# Mutating a nanobody against a Lactococcus DUF4176 protein

The target is a DUF4176 domain-containing protein from Lactococcus: MSSEEKKLNYLALGSVILLEGGEKRLMIIGRKQISSESKKEFDYAGVLFPEGYQSSENLYLFNHADIQSIFQLGLVDNEELDYQSVLSE

The starting binder is a 124-residue nanobody (VHH): EVQLVESGGGVVQPGGSLRLSCAASGFTISRVRMYWYRQAAGIERELIASITKDGETDYADSVKGRFTISRDNSENTMYLQMNSLRAEDTGLYYCVKGVANVEPVGRDDNFLHWGQGTLVTVSS

Co-folded model of the target and the binder:
Amino acid sequence: MSSEEKKLNYLALGSVILLEGGEKRLMIIGRKQISSESKKEFDYAGVLFPEGYQSSENLYLFNHADIQSIFQLGLVDNEELDYQSVLSE
Amino acid sequence: EVQLVESGGGVVQPGGSLRLSCAASGFTISRVRMYWYRQAAGIERELIASITKDGETDYADSVKGRFTISRDNSENTMYLQMNSLRAEDTGLYYCVKGVANVEPVGRDDNFLHWGQGTLVTVSS
């Protein structure tokens, strides 16, 4: 390990979650996303599960604090762990 | 079951004021993002105001400074105070329930629940 311990600050791509107040689950397909409309940075971009990506009209931006439940974590291998350092900059 | 019931619409002269109400049931309004949209004839629906679960508000430029979104969590009710009304404010006003603090990128309404709308007419 480097001088700083590696940790999962972001859920892995492909994680399936439910947002607070939501009825449909989302699958995470992006991390550290900036909305062109609001100019705000969000922790995640997600698409409906199981429909998946169909167009930009089915893409949703949200933060980790918005997540009520995690149903499945995406793949976490060494490449993902290394990339977590890039996400945490 | 999610229900949103708008009220307070009517006919008003230019420069006048109206307060719209949205009574919510089947969920707690303080736990989700809420919106006001409007639709004038021949125009796509316009997002005019939003309030996050944390109380942060945002407004379309066309209404900024004239309209105020607010909520009363104890009554599970959202409001839109509309001042200095203009003819171009005429339209059907919708109360809309979102999810947490999620921001949709497109216009897909998969997460949105819409009220039936309340009509606002600004005419002399």
């Amino acid at each position: 390990m480097s001088s700083e311990e590696k940790k999962l600050n972001y859920l892995a791509l492909g994680s399936v979650i439910l947002l607070e107040g939501g009825e449909k689950r989302l699958m995470i397909i992006g991390r550290k996303q900036i909305s062109s409309e609001s100019k705000k940075e969000f922790d995640y971009a997600g698409v409906l599960f199981p429909e998946g990506y169909q167009s930009s009209e089915n893409l949703y931006l949200f933060n980790h604090a918005d997540i009520q439940s995690i149903f499945q974590l995406g793949l976490v291998d060494n490449e993902e762990l290394d990339y977590q350092s890039v996400l945490s900059e | 079951e999610v229900q949103l019931v708008e009220s307070g619409g009517g006919v008003v002269q230019p420069g006048g004021s109206l307060r719209l109400s949205c009574a919510a049931s089947g969920f707690t309004i303080s736990r989700v993002r809420m919106y006001w949209y409007r639709q004038a004839a021949g125009i796509e629906r316009e997002l005019i105001a939003s309030i996050t679960k944390d109380g942060e508000t945002d407004y379309a430029d066309s209404v900024k400074g004239r309209f105020t979104i607010s909520r009363d969590n104890s009554e599970n009710t959202m409001y839109l105070q509309m001042n200095s009304l203009r003819a171009e404010d005429t339209g059907l006003y919708y109360c809309v329930k979102g999810v947490a603090n999620v921001e949709p990128v497109g216009r897909d309404d998969n997460f949105l629940h819409w009220g039936q709308g309340t009509l606002v007419t600004v005419s002399s």

Residues are numbered sequentially along each chain, not by an antibody scheme. However plausible they look, all structures and binding effects here are computed predictions, not measurements.

## The site

The site consists mostly of target strands and loops, and the starting binder engages it chiefly through CDR3. Binder Glu103 and Val105 form backbone hydrogen bonds with target Leu61 and Leu59, much as neighboring strands do in a sheet. Binder Val102, Pro104 and Phe111 gather around target Tyr60. Outside CDR3, binder Arg31 and Lys53 form salt bridges with target Glu20, Lys53 also pairs with target Asp66, and binder Glu56 pairs with target Lys40.

Each step mutates the best design so far, initially the starting binder.

## Step 1: Arg33→Asn, Asp54→Tyr and Val99→Pro

With Arg33→Asn, Asp54→Tyr and Val99→Pro, predicted association with the target is disfavored relative to the starting design. Only Val99, in CDR3, has steady contacts beforehand, resting against target Leu19, Gly21 and Gly22. Arg33 in CDR1 and Asp54 in CDR2 have none. The variant cannot be placed reliably on the target, and the loss cannot be assigned to one mutation.

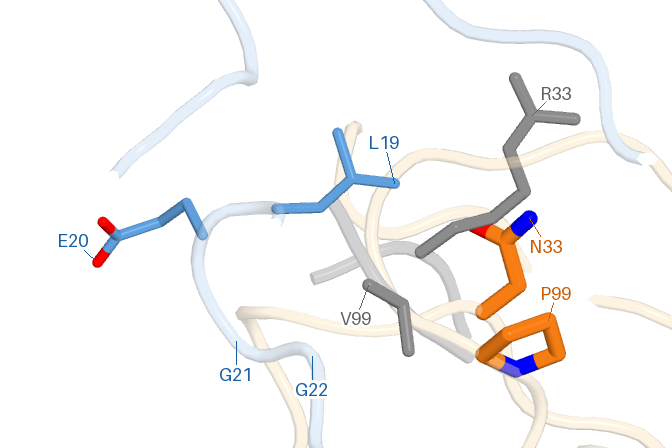
Val99→Pro and Arg33→Asn with target Leu19, Glu20, Gly21 and Gly22; old side chains are gray, new ones orange and target residues blue. Here and below, any dashes link polar atoms that lie close in one sampled model; only those that persist from model to model count as bonds in the text.

## Step 2: Val99→Pro

Val99→Pro alone is predicted to leave complex formation essentially unaffected. Proline, another compact nonpolar residue, keeps the contacts with target Leu19 and Gly22 but loses Gly21, while contacts elsewhere come and go. This suggests that the previous loss involves the mutations at 33 or 54. Valine stays.

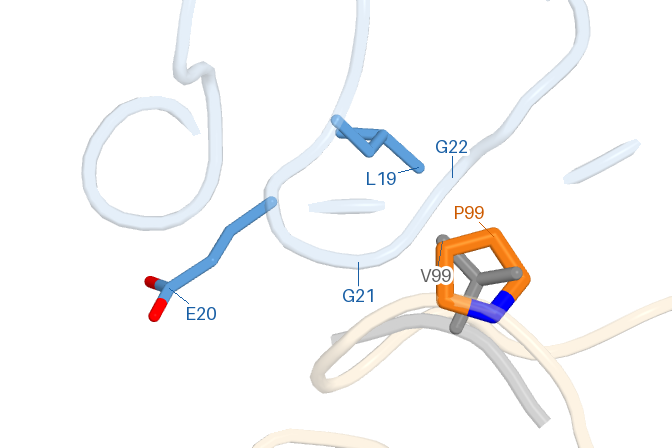
Val99→Pro beside target Leu19, Glu20, Gly21 and Gly22.

## Step 3: Gly106→Arg and Asp108→Ser

The modelled interaction between the target and the Gly106→Arg, Asp108→Ser variant suffers. In the starting CDR3, Gly106 grazes target Ser56, Glu57 and Leu59, and Asp108 hydrogen-bonds to target Asn58. No dependable arrangement emerges for the variant. Arginine may not fit where glycine approaches the target, but the two mutations are not separated.

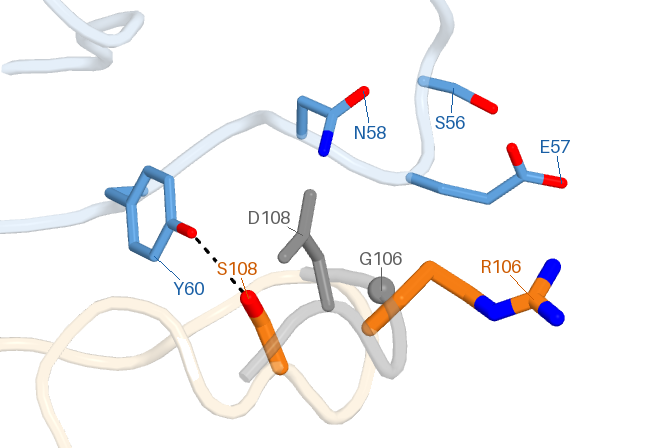
Asp108→Ser and Gly106→Arg with target Ser56, Glu57, Asn58 and Tyr60.

## Step 4: Glu103→Asn

The Glu103→Asn variant is expected to bind more weakly than the best design so far. Besides its backbone pairing, this CDR3 glutamate hydrogen-bonds to target Ser35 and Ser38 and lies against Phe42. Asparagine is shorter and neutral, so it plausibly serves those hydroxyls less well, although its own contacts remain uncertain.

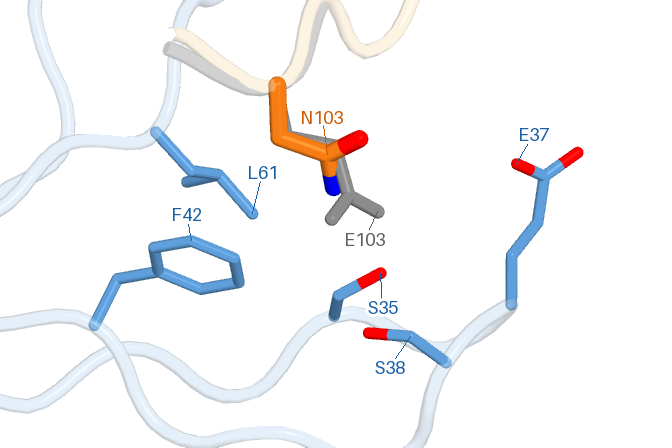
Glu103→Asn with target Ser35, Ser38, Phe42 and Leu61.

## Step 5: Glu56→Asp and Val102→Ser

For the binder carrying Glu56→Asp and Val102→Ser, computed association is disfavored. Shortening the CDR2 acid could strain its salt bridge to target Lys40. In CDR3, serine brings a hydroxyl to where valine meets the largely nonpolar target Leu19, Tyr60 and Phe62. Either could be costly, and there is no trustworthy complex to inspect.

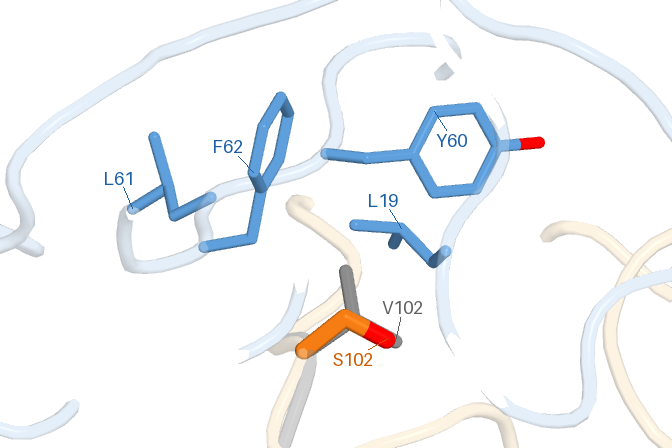
Val102→Ser with target Leu19, Tyr60, Leu61 and Phe62.

## Step 6: Val102→Ala and Pro104→Ser

Val102→Ala with Pro104→Ser is predicted to favor complex formation, and both are carried forward. Ala102 only brushes target Leu19, Leu61, Phe62 and Asp66, while Ser104 rests on target Tyr60 as proline did. Binder Asn110 loses its contact with target Leu48. Added packing therefore does not explain the gain. Perhaps a smaller side chain or a freer backbone lets CDR3 settle more comfortably.

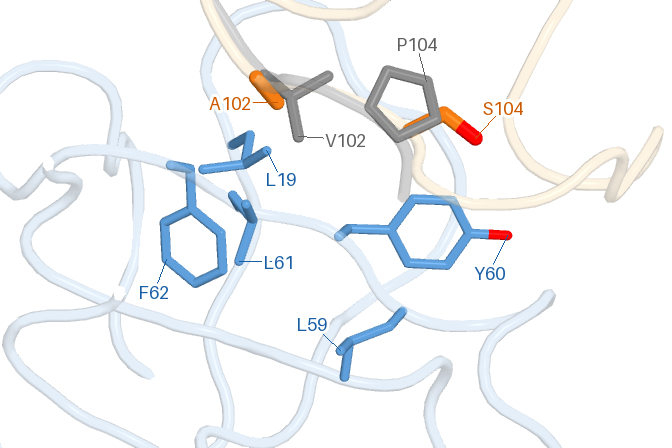
Val102→Ala and Pro104→Ser with target Leu19, Tyr60, Leu61 and Phe62.

## Step 7: Glu56→Arg and Ala100→Leu

With Glu56→Arg and Ala100→Leu, the predicted interaction suffers badly. The first mutation makes the partner of target Lys40 positive, and the second enlarges a CDR3 residue lying against target Asp66. Repulsion and crowding are reasonable inferences, though the variant's position on the target is unresolved.

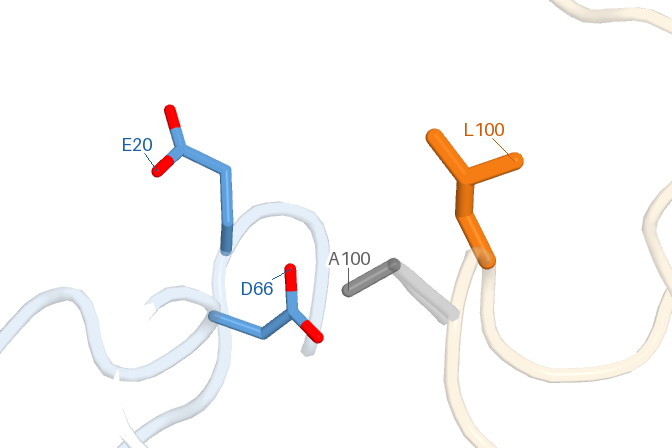
Ala100→Leu with target Glu20 and Asp66.

## Step 8: Glu56→Gln and Asn101→His

The Glu56→Gln, Asn101→His variant is a weaker predicted binder than the best design so far. Neutral glutamine cannot keep the salt bridge to target Lys40. Histidine adds a ring at a CDR3 position whose backbone hydrogen-bonds to target Asp66. The new contacts are uncertain, and either change could be responsible.

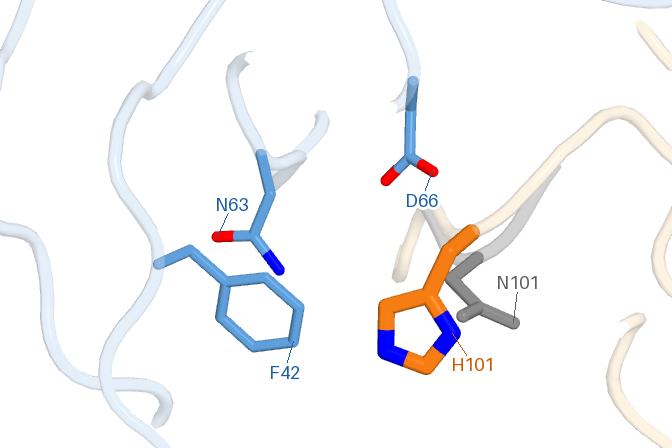
Asn101→His with target Phe42, Asn63 and Asp66.

## Step 9: Glu103→Ser, Gly106→Leu and Phe111→Val

For the binder carrying Glu103→Ser, Gly106→Leu and Phe111→Val, modelled association is strongly disfavored. Beforehand, Glu103 bonds to target Ser35 and Ser38, Gly106 pairs its backbone with that of target Glu57, and Phe111 covers target Leu19, Leu26 and Tyr60. No convincing complex results. Shortening two side chains and adding bulk at the glycine may disturb all three attachments.

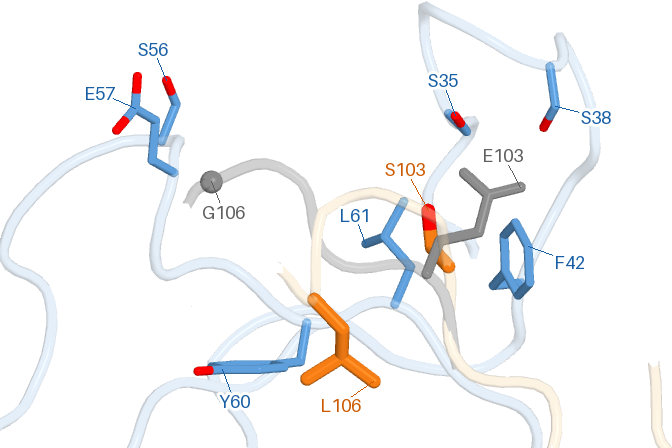
Glu103→Ser and Gly106→Leu with target Ser35, Ser38, Phe42 and Glu57.

## Step 10: Val99→Pro, Ser104→Ile and Arg107→Asn

Val99→Pro, Ser104→Ile and Arg107→Asn together are expected to leave complex formation about the same, and none is kept. Each position retains its target partners: Leu19 and Gly22 for 99, Tyr60 for 104, and a faint touch of Glu57 for 107. These CDR3 positions appear to allow some variety, unless opposing effects cancel.

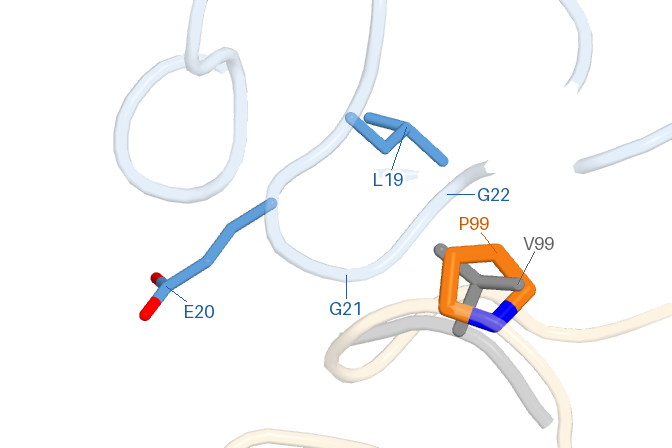
Val99→Pro with target Leu19, Glu20, Gly21 and Gly22.

## Step 11: Arg107→Pro

The computed interaction between the target and the Arg107→Pro variant benefits, and proline is carried forward. Arginine only skims target Glu57, and proline has no lasting target contact, so direct contacts do not explain the result. Proline restricts backbone rotation and may hold CDR3 nearer its bound shape.

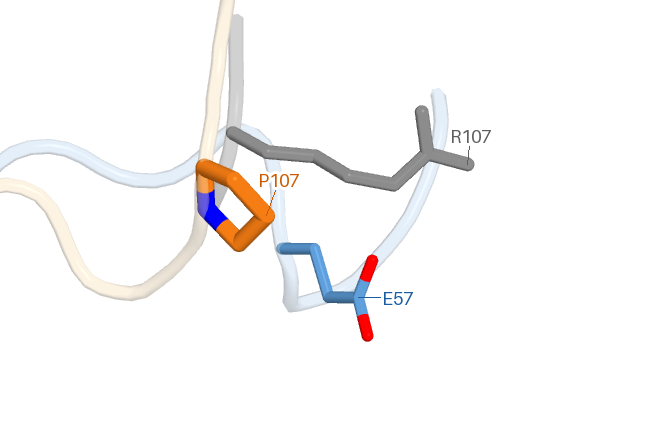
Arg107→Pro with target Glu57.

## Step 12: Val105→Ala

The Val105→Ala variant is predicted to bind about as well as the best design so far, so valine stays. Alanine keeps both the backbone hydrogen bond and the packing with target Leu59, and also touches target Glu57. The main chain seems to matter more here than valine's extra methyl groups.

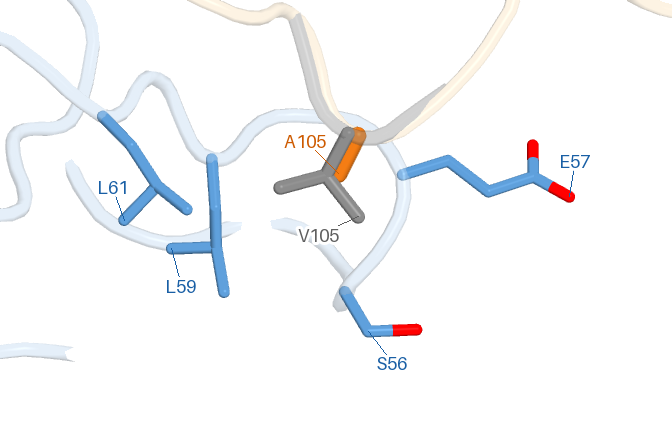
Val105→Ala with target Ser56, Glu57, Leu59 and Leu61.

## Step 13: Asn101→Ser

For the binder carrying Asn101→Ser, predicted association is strongly disfavored. By this stage Asn101 makes only glancing contact with target Phe42 and Asp66. Ser101 gains a backbone hydrogen bond to target Asp66, and binder Lys97 and Ala100 gain bonds to the backbone of target Gly21 and Glu20. These contacts do not account for the loss, a reminder that added hydrogen bonds need not improve a design.

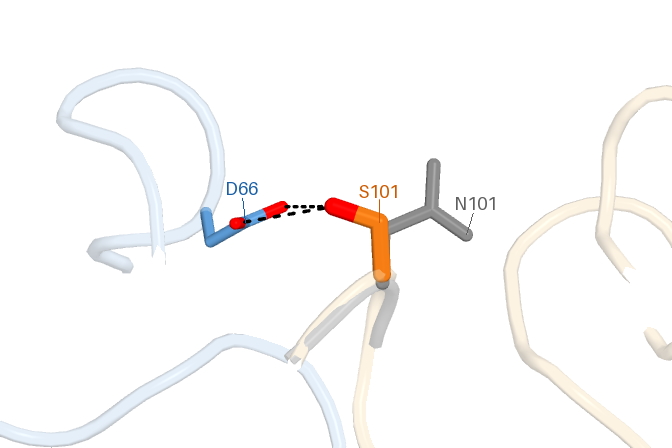
Asn101→Ser beside target Asp66.

## Step 14: Asp108→Ser and Phe111→Tyr

Asp108→Ser with Phe111→Tyr is computed to favor complex formation, and both are kept. Ser108 packs against and hydrogen-bonds to target Tyr60, as aspartate did just before. Tyr111 keeps target Leu26 and Tyr60, gives up Leu19, and adds Lys24 and Leu48. The backbone of binder Asn110 also gains a bond to target Lys24. An aromatic ring with a polar tip plausibly suits this border between leucines and a lysine, but tyrosine is not tested alone.

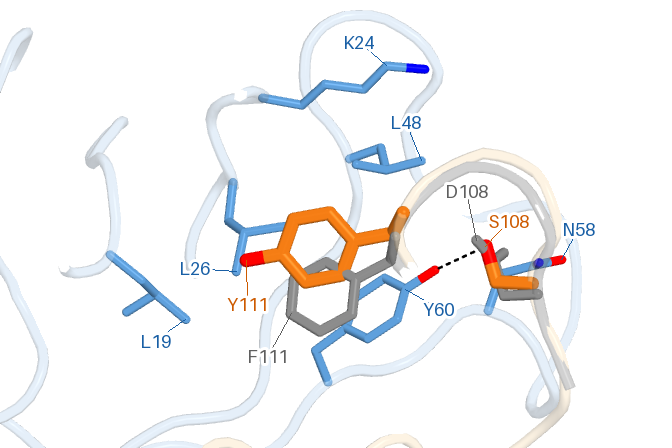
Phe111→Tyr and Asp108→Ser with target Lys24, Leu26, Leu48 and Tyr60.

## Step 15: Glu103→Gln, Val105→Leu and Ser108→Phe

With Glu103→Gln, Val105→Leu and Ser108→Phe, the modelled interaction suffers greatly. Gln103 keeps its backbone pairing and its contact with target Phe42 but loses the bonds to target Ser35 and Ser38. Leu105 reproduces valine's contacts. Phe108 lies against target Leu48, Asn58 and Tyr60 but gives up the hydrogen bond to Tyr60. Extra nonpolar surface apparently fails to make up for the lost polar bonds.

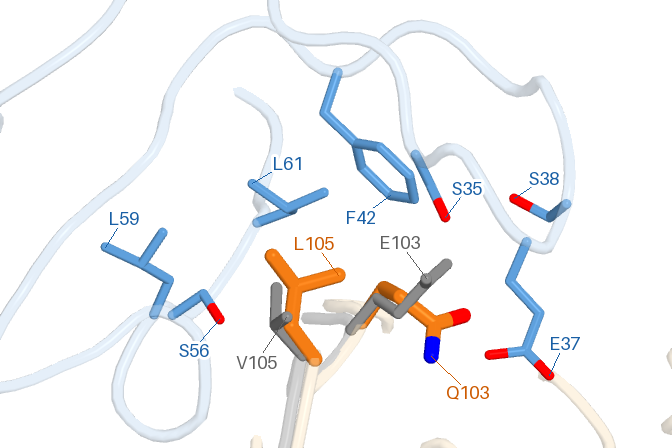
Glu103→Gln and Val105→Leu with target Ser35, Ser38, Phe42, Leu59 and Leu61.

## Step 16: Ile29→Leu, Asp58→Asn and Ser108→Asp

The Ile29→Leu, Asp58→Asn, Ser108→Asp variant is a stronger predicted binder and becomes the best design so far. Position 29, in CDR1, has no steady target contact either way, and the restored Asp108 engages target Tyr60 as serine did. In CDR2, Asp58 rests on target Ser38, whereas Asn58 lightly touches target Glu37 and Ser38. Removing a negative charge near that glutamate may help, but the contacts single out no cause.

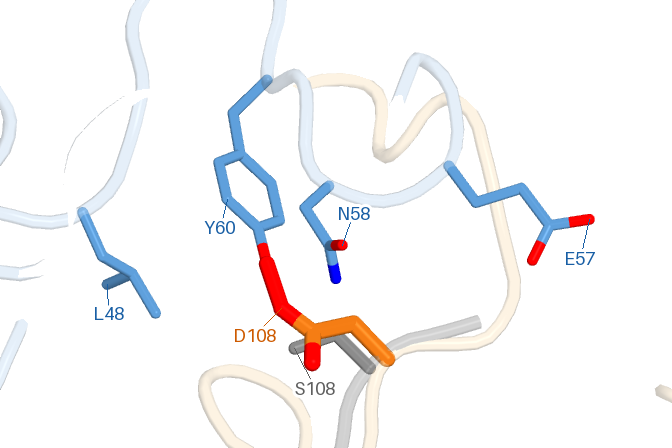
Ser108→Asp with target Leu48, Glu57, Asn58 and Tyr60.

## Step 17: Lys53→Arg and Ala102→Val

For the binder carrying Lys53→Arg and Ala102→Val, computed association is far less favorable. Arginine keeps the charge but changes the shape of the CDR2 residue paired with target Asp66. Valine restores bulk near target Leu19 and Phe62. A preference for alanine would agree with step 6, but the variant has no well-defined placement, and arginine could equally be responsible.

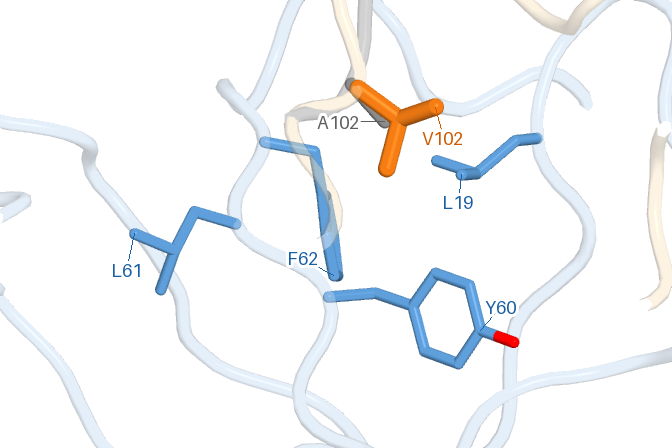
Ala102→Val with target Leu19, Tyr60, Leu61 and Phe62.

## Step 18: Asn101→Lys

Asn101→Lys is predicted to disfavor complex formation strongly. Asparagine sits at the fringe of target Phe42 and Asp66, and although lysine could in principle pair with that acid, no reliable complex appears. Since both a smaller and a longer replacement fare badly, asparagine may support the loop's own shape.

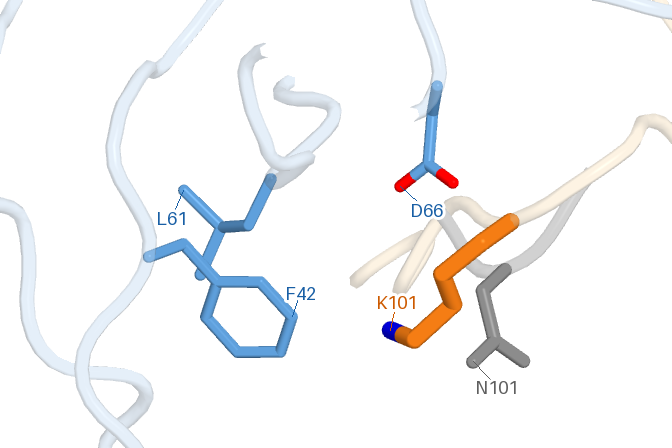
Asn101→Lys with target Phe42, Leu61 and Asp66.

## Step 19: Arg33→Gln, Asn58→Ile and His113→Trp

With Arg33→Gln, Asn58→Ile and His113→Trp, the predicted interaction suffers severely. The original residues, one from each CDR, make only marginal contacts: Arg33 with target Phe42, Asn58 with target Glu37 and Ser38, and His113 with target Glu23. Those explain little, and the variant's binding geometry is unclear. As in step 1, replacing Arg33 accompanies a loss, though never in isolation.

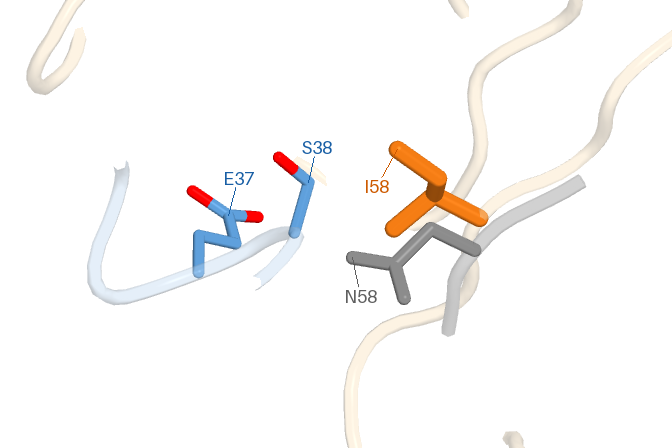
Binder Asn58→Ile with target Glu37 and Ser38.

## The final design

The best design overall comes from step 16: EVQLVESGGGVVQPGGSLRLSCAASGFTLSRVRMYWYRQAAGIERELIASITKDGETNYADSVKGRFTISRDNSENTMYLQMNSLRAEDTGLYYCVKGVANAESVGPDDNYLHWGQGTLVTVSS

It carries Ile29→Leu, Asp58→Asn, Val102→Ala, Pro104→Ser, Arg107→Pro and Phe111→Tyr, with position 108 back at aspartate. It is predicted to bind far better than the start, and its interface is modelled with confidence. In the framework, binder Leu47 touches target Glu37, and binder Glu44 lies near target Glu57, a possibly unfavorable pairing of like charges.

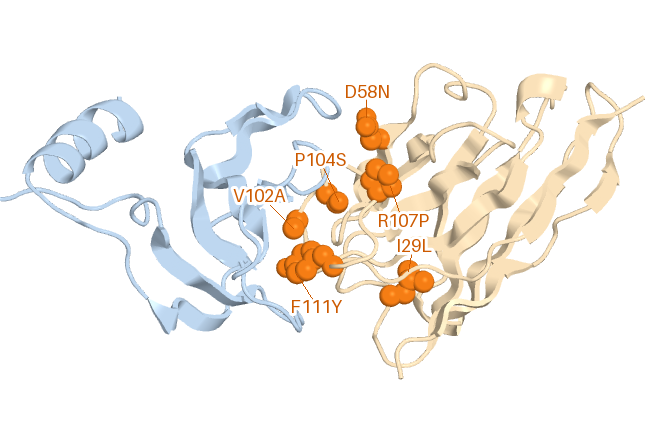
The final complex, with the target pale blue, the binder pale orange and side chains that differ from the start as orange spheres.

## What this target wants from a binder

The predictions favor a CDR3 whose backbone at 103, 105 and 106 pairs with target Leu61, Leu59 and Glu57. Glutamate at 103 reaches target Ser35 and Ser38, and valine or alanine serves at 105. Around target Tyr60, the favored designs have a small hydrogen-bonding residue at 108, aspartate or serine, and an aromatic ring at 111, tyrosine in the best. In CDR2, they keep Lys53 and Glu56 opposite target Asp66 and Lys40.

Binder residues with little direct contact also matter. The predictions favor asparagine at 101 and proline at 107, along with alanine at 102, which is introduced together with serine at 104.

The clearest changes to avoid are Asn101→Ser, Asn101→Lys and Glu103→Asn, each disfavored alone. Other replacements of Glu103, any tested replacement of Glu56 or Arg33, and bulky residues at 100, 106 or 108 also accompany predicted losses, though only in combination with other mutations.